A binder for this site has to cover greasy side chains while also satisfying the acidic and polar groups beside them, on a surface made of helices and short loops. The target is an Lrp/AsnC ligand binding domain-containing protein from an unclassified Mesorhizobium, and the binder is a nanobody.

Target sequence: MGGIISIRVEVVLDRHRLEDQRHFETAIQQIQENLDCWAIGGRIDYLMRVSSPSMAAYQDFMEELLQAGLGIEQYYSL

Starting nanobody: EVQLQASGGGLVQAGGSLRLSCAASGRTSSLKIMAWFRQAPGKEREFVTAISLRLGLTSYTDSVKGRFTISRDNAKNTVYLEMNSLKPEDTAVYYCATTRKAANFNDDIRGKMDYWGQGTQVTVSS

Residues are numbered sequentially along each chain, and all substitutions are in the binder. Every structure and outcome here is a computational prediction, not a measurement.

## Design 1: positions 55, 104 and 105

Leu55→Tyr + Asn104→Asp + Phe105→Trp alters CDR2 and CDR3. Leu55 lies against the target's Phe61, Glu64 and Leu65, Asn104 meets its Gly69, and Phe105 shares a backbone hydrogen bond with its Ala68. Predicted affinity falls. No reliable binding geometry emerges, so the cause is unclear.

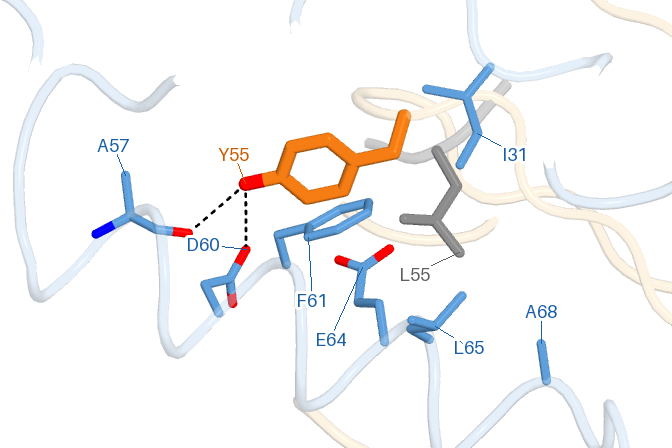
Leu55→Tyr near the target's Phe61, Glu64 and Leu65, with the old side chain gray, the new one orange and target residues blue. Only one of the repeated predictions is pictured each time, with dashes for its possible hydrogen bonds; the discussion ignores those that don't recur across predictions.

## Design 2: positions 54 and 105

Arg54→Lys + Phe105→Tyr replaces the arginine that forms salt bridges with the target's Asp60 and Glu64, and adds a hydroxyl to the ring near its Ala68. The pair is predicted to diminish binding, and placement becomes uncertain. Lysine keeps the charge, but may not span two carboxylates as arginine can.

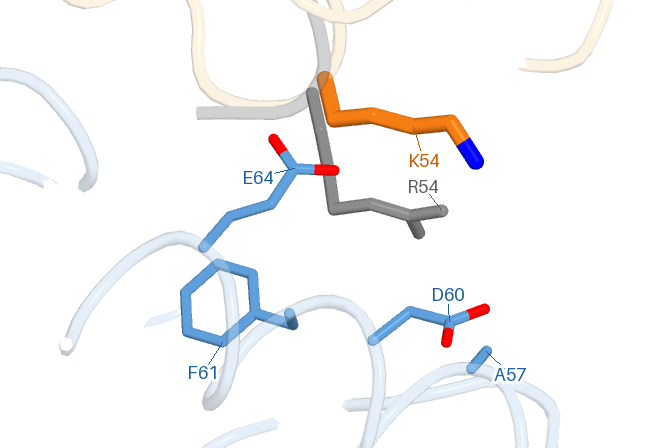
Arg54→Lys, overlaid on the earlier pose, beside the target's Asp60, Phe61 and Glu64.

## Design 3: positions 31 and 104

In Leu31→Ile + Asn104→Ile, the CDR1 leucine has no lasting target contact, while the asparagine touches the target's Gly69. Predicted affinity rises, making this the best design so far and the base for further substitutions.

Ile104 forms a backbone hydrogen bond with the target's Ala68, and Phe105 now rests against its His23, Ala27 and Gly69. Arg54 loses contact with target Phe61, and Asn106 its hydrogen bond to Gly69. The branched isoleucine may reshape CDR3 so that the ring seats better, though neither substitution is tested alone.

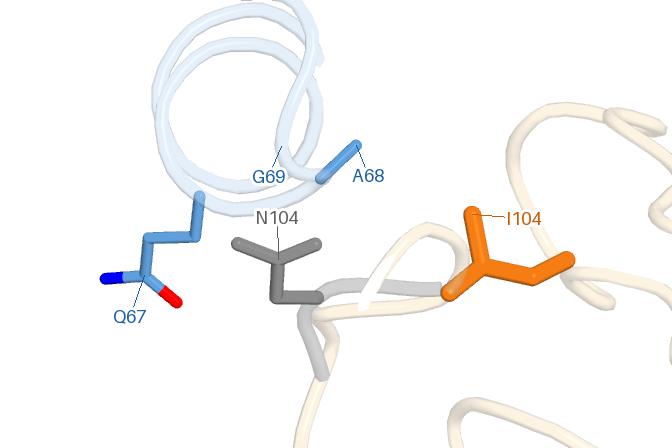
Asn104→Ile beside the target's Gln67, Ala68 and Gly69.

## Design 4: positions 55, 57 and 103

Leu55→Phe + Leu57→Tyr + Ala103→Gly puts rings in place of two leucines, one on the target's Phe61, Glu64 and Leu65, the other on its Ala27 and Ile31. Ala103 only grazes target Gln67 and Ala68. Predicted affinity falls sharply, with no dependable pose. Crowding at 57 or a looser CDR3 could be responsible.

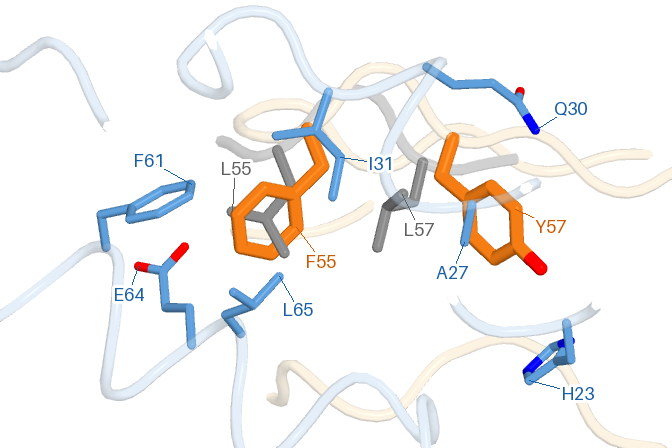
Leu55→Phe and Leu57→Tyr among the target's Ala27, Ile31, Phe61 and Leu65.

## Design 5: positions 54, 55 and 102

Arg54→Asn + Leu55→Asn + Ala102→Tyr changes three residues that touch the target's Glu64, the arginine through a salt bridge. The set is predicted to diminish binding greatly. The complex is poorly defined, plausibly because short amides supply neither positive charge nor a greasy surface.

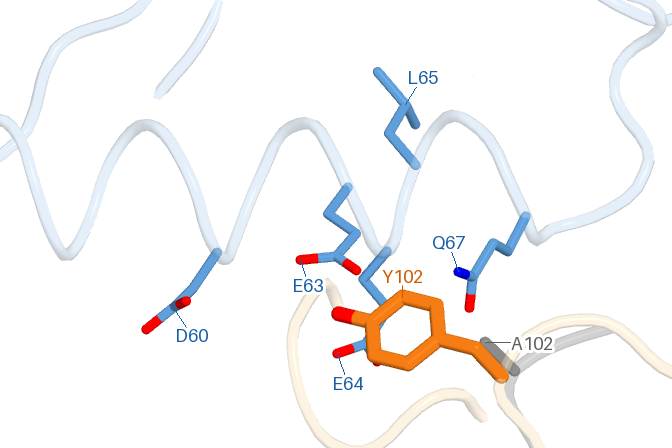
Ala102→Tyr, superimposed on the earlier pose, near the target's Glu64 and Gln67.

## Design 6: positions 54, 55 and 58

Arg54→Glu + Leu55→Ala + Thr58→Glu involves the salt bridge to target Glu64, the cover over target Phe61 and Leu65, and the threonine's hydrogen bonds to target Gln30. Predicted affinity falls steeply, and the nanobody finds no clear position. Glu54 would probably repel the target's acids, while alanine covers little.

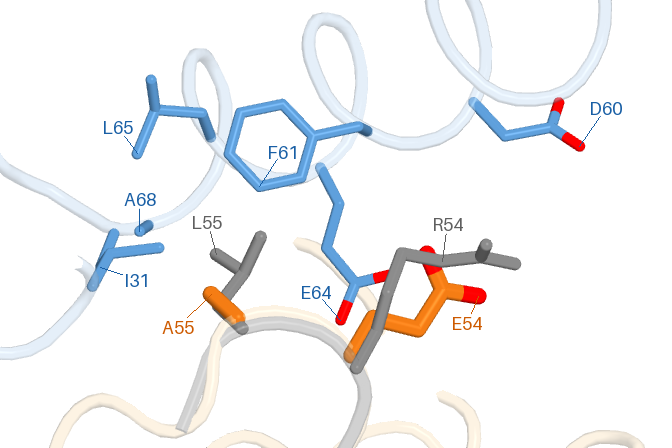
Leu55→Ala and Arg54→Glu, set on the earlier pose, by the target's Asp60, Phe61, Glu64 and Leu65.

## Design 7: positions 54, 56 and 57

Arg54→Lys + Gly56→Ser + Leu57→Phe stays within CDR2. Arg54 pairs with the target's Glu64, Gly56 brushes its Gln30, and Leu57 covers its Ala27 and Ile31. A large fall in affinity is predicted. Without a trustworthy pose, lysine's geometry, the loss of a flexible glycine and the ring's bulk all remain suspects.

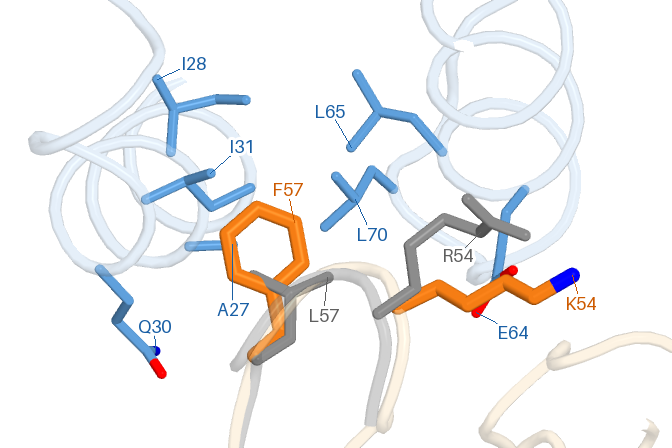
Leu57→Phe and Arg54→Lys, overlaid on the earlier pose, with the target's Ala27, Ile31 and Glu64.

## Design 8: positions 54, 102 and 105

Arg54→Leu + Ala102→Trp + Phe105→Tyr replaces two neighbors of target Glu64 and the ring lying on the target's His23, Ala27, Gly69 and Leu70. These substitutions are predicted to diminish binding severely, leaving the arrangement unresolved. Leucine cannot form a salt bridge, and tryptophan may not fit where alanine does.

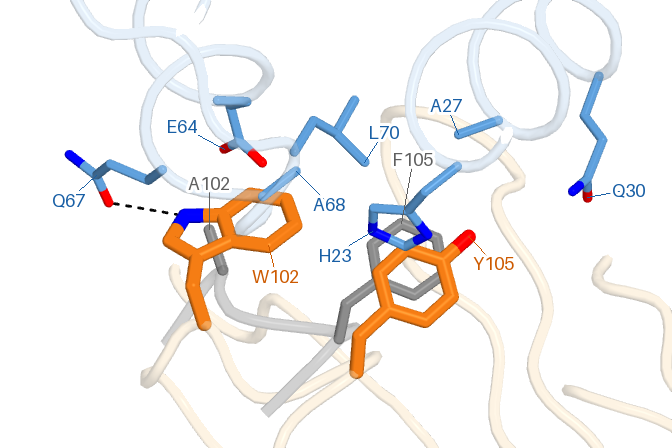
Phe105→Tyr and Ala102→Trp near the target's His23, Ala27, Glu64 and Leu70.

## Design 9: positions 54, 57 and 105

Arg54→Ser + Leu57→Tyr + Phe105→Tyr puts hydroxyls on the partner of target Glu64 and on two residues touching target Ala27. Predicted affinity falls a long way, and no convincing complex forms. Besides the lost charge, burying polar groups on a nonpolar patch may be costly.

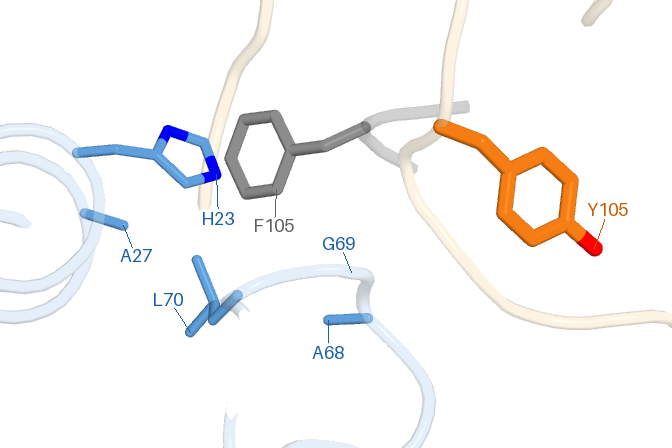
Phe105→Tyr, placed on the earlier pose, beside the target's His23, Ala27 and Leu70.

## Design 10: positions 55, 58 and 105

Leu55→Pro + Thr58→Ile + Phe105→Tyr changes residues that meet the target's Phe61, Gln30 and His23, respectively. The combination is predicted to diminish binding heavily, and the pose is doubtful. Proline could distort CDR2, and isoleucine lacks threonine's hydrogen-bonding hydroxyl.

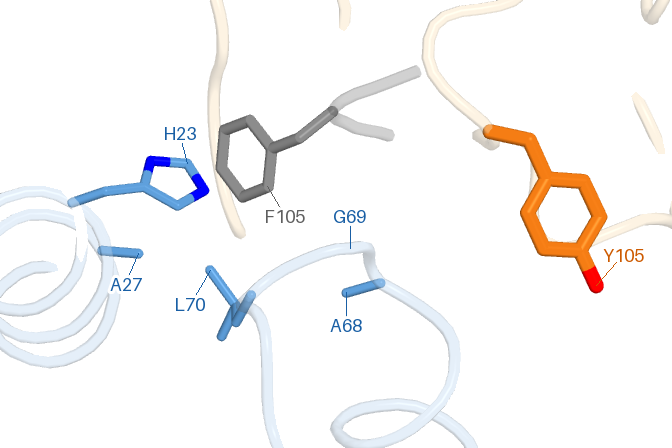
Phe105→Tyr, superimposed on the earlier pose, with the target's His23, Gly69 and Leu70.

## Design 11: positions 104, 108 and 111

Ile104→Val + Asp108→Tyr + Gly111→Arg is confined to CDR3. Of the old residues, only Ile104 holds the target, by a backbone hydrogen bond to its Ala68. Predicted affinity falls markedly, with no settled placement. The contacts do not explain this, although the loop's shape may change.

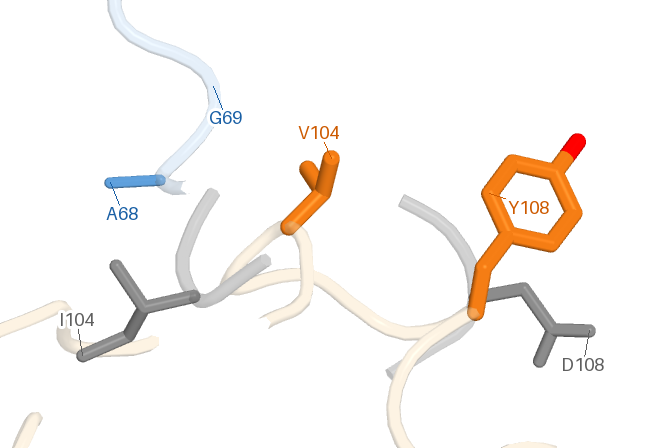
Ile104→Val and Asp108→Tyr, overlaid on the earlier pose, with the target's Ala68 and Gly69.

## Design 12: positions 33, 55 and 103

In Ile33→Val + Leu55→Phe + Ala103→Asp, Ile33 has no regular target contact, Leu55 covers the target's Phe61, Glu64 and Leu65, and Ala103 skims its Gln67 and Ala68. The trio is predicted to boost binding and carries forward as the best design so far.

Phe55 keeps leucine's contacts and also reaches target Ile31 and Ala68. Asp103 leans on target Ala68 and Gly69, and Arg54 regains Phe61, while binder residues 104 and 105 lose their backbone bonds to Ala68. The ring probably fills the hydrophobic patch more completely. It is also present in design 4, so any benefit seems to depend on the accompanying residues.

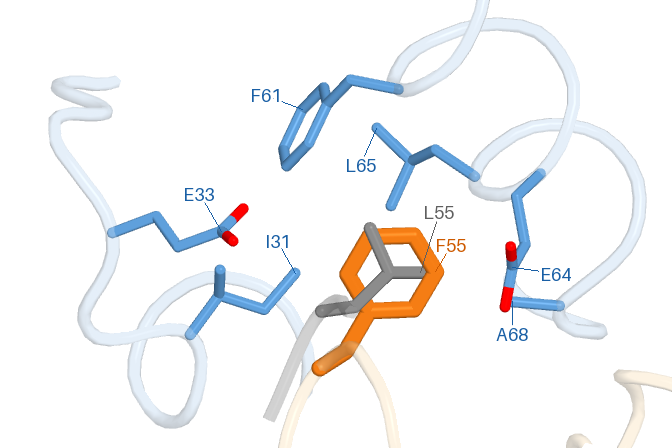
Leu55→Phe among the target's Ile31, Phe61, Glu64, Leu65 and Ala68.

## Design 13: positions 57, 106 and 111

Leu57→Ile + Asn106→Thr + Gly111→Arg changes a leucine now touching the target's Ala27, Gln30 and Ile31, and two CDR3 residues without stable target contacts. Predicted affinity rises, and this becomes the best design so far.

Ile57 trades target Gln30 for Leu70, and Asp103 loses target Gly69. Isoleucine's branching may suit this nonpolar surface better. Thr106 and Arg111 stay off the interface, but could contribute indirectly; evidently Arg111, also in design 11, can be tolerated.

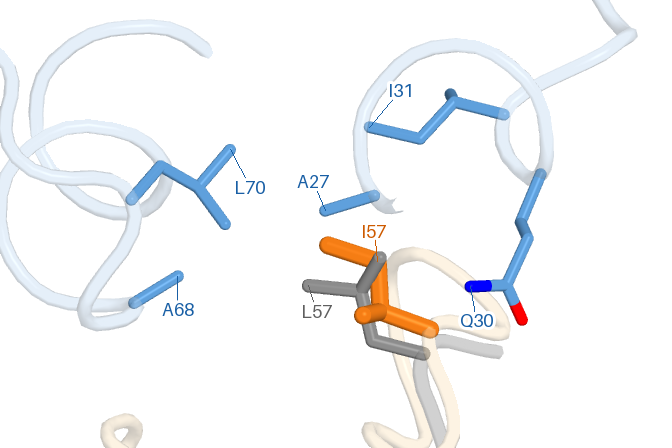
Leu57→Ile beside the target's Ala27, Gln30, Ile31 and Leu70.

## Design 14: positions 55 and 105

Phe55→Met + Phe105→Tyr alters the ring on the target's Phe61 patch and the ring on its His23, Gly69 and Leu70. Predicted affinity falls substantially.

Met55 keeps most contacts but misses target Ala68, and Tyr105 exchanges target Gly69 for Ala27. Arg54 loses both salt bridges, despite a new hydrogen bond to the backbone of target Ala57, and Ile104 regains its bond to Ala68. A small shift in the pose may be enough to break the charge pairing.

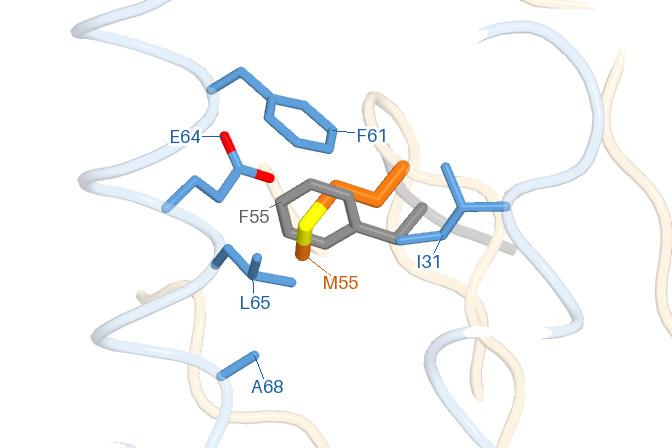
Phe55→Met against the target's Ile31, Phe61, Leu65 and Ala68.

## Design 15: positions 54, 55 and 105

Arg54→Tyr + Phe55→Trp + Phe105→His replaces the partner of target Asp60 and Glu64, along with the rings on target Phe61 and His23. This is predicted to diminish binding strongly, and no credible pose results. Lost charge, extra bulk at 55 and polarity at 105 could each contribute.

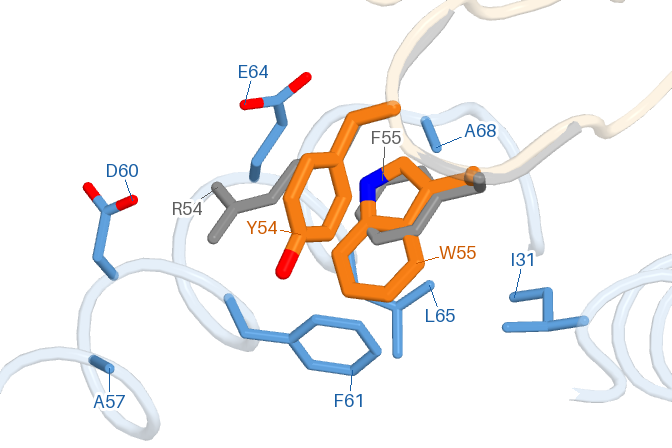
Phe55→Trp and Arg54→Tyr, set on the earlier pose, near the target's Asp60, Phe61, Glu64 and Leu65.

## Design 16: positions 54, 57 and 103

Arg54→Asn + Ile57→Leu + Asp103→Asn changes the contacts with the target's two acids, its Ala27, Ile31 and Leu70, and its Ala68, respectively. Predicted affinity falls considerably, and the geometry is uncertain. Since earlier designs accommodate Leu57, the missing arginine is a likelier cause.

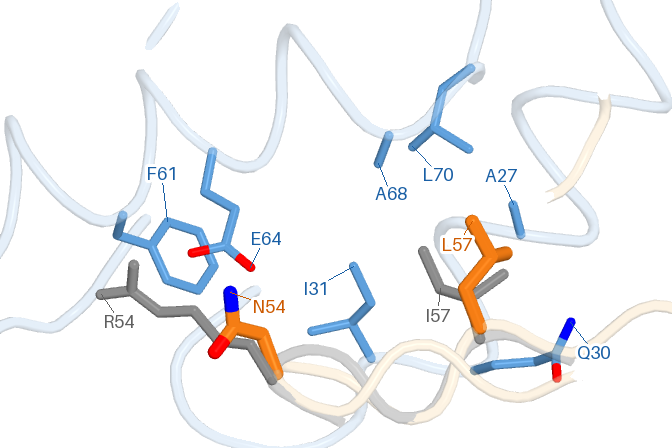
Arg54→Asn and Ile57→Leu, overlaid on the earlier pose, with the target's Ala27, Ile31, Glu64 and Leu70.

## What the target wants

Design 13 is the best overall, combining the substitutions of designs 3, 12 and 13. Its predicted affinity is far above that of the start, with moderate confidence in the modelled interface.

Final nanobody: EVQLQASGGGLVQAGGSLRLSCAASGRTSSIKVMAWFRQAPGKEREFVTAISLRFGITSYTDSVKGRFTISRDNAKNTVYLEMNSLKPEDTAVYYCATTRKADIFTDDIRRKMDYWGQGTQVTVSS

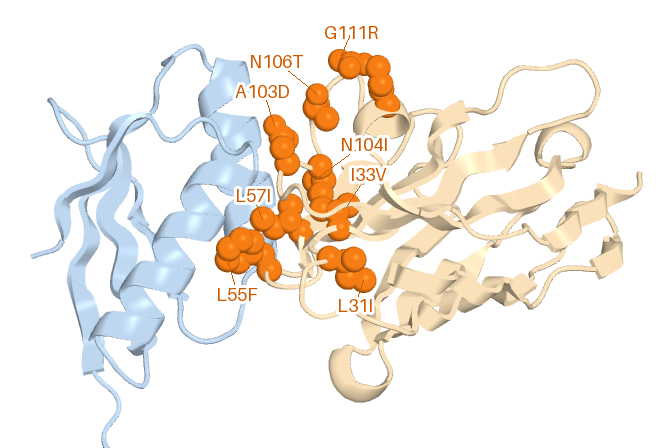
The final complex, with the target pale blue, the binder pale orange and side chains that differ from the start as orange spheres.

The predictions favor positive charge facing the target's acids: Arg54 for Asp60 and Glu64, with Lys32 also pairing with Glu64. Beside that, they favor Phe55 on the target's Ile31, Phe61, Leu65 and Ala68, and aliphatic Ile57 on its Ala27, Ile31 and Leu70. Thr58 supplies hydrogen bonds to target Gln30. In CDR3, small Ala102 meets target Gln67, Asp103 meets Ala68, and Phe105 covers His23, Gly69 and Leu70, perhaps positioned by Ile104.

They disfavor replacing Arg54, even with lysine, or Phe105, even with tyrosine. Rings at 57 or 102, small or polar residues at 55, and loss of Thr58 also accompany lower predicted affinity. Because substitutions always come in groups, these preferences are inferences, best supported at 54 and 105.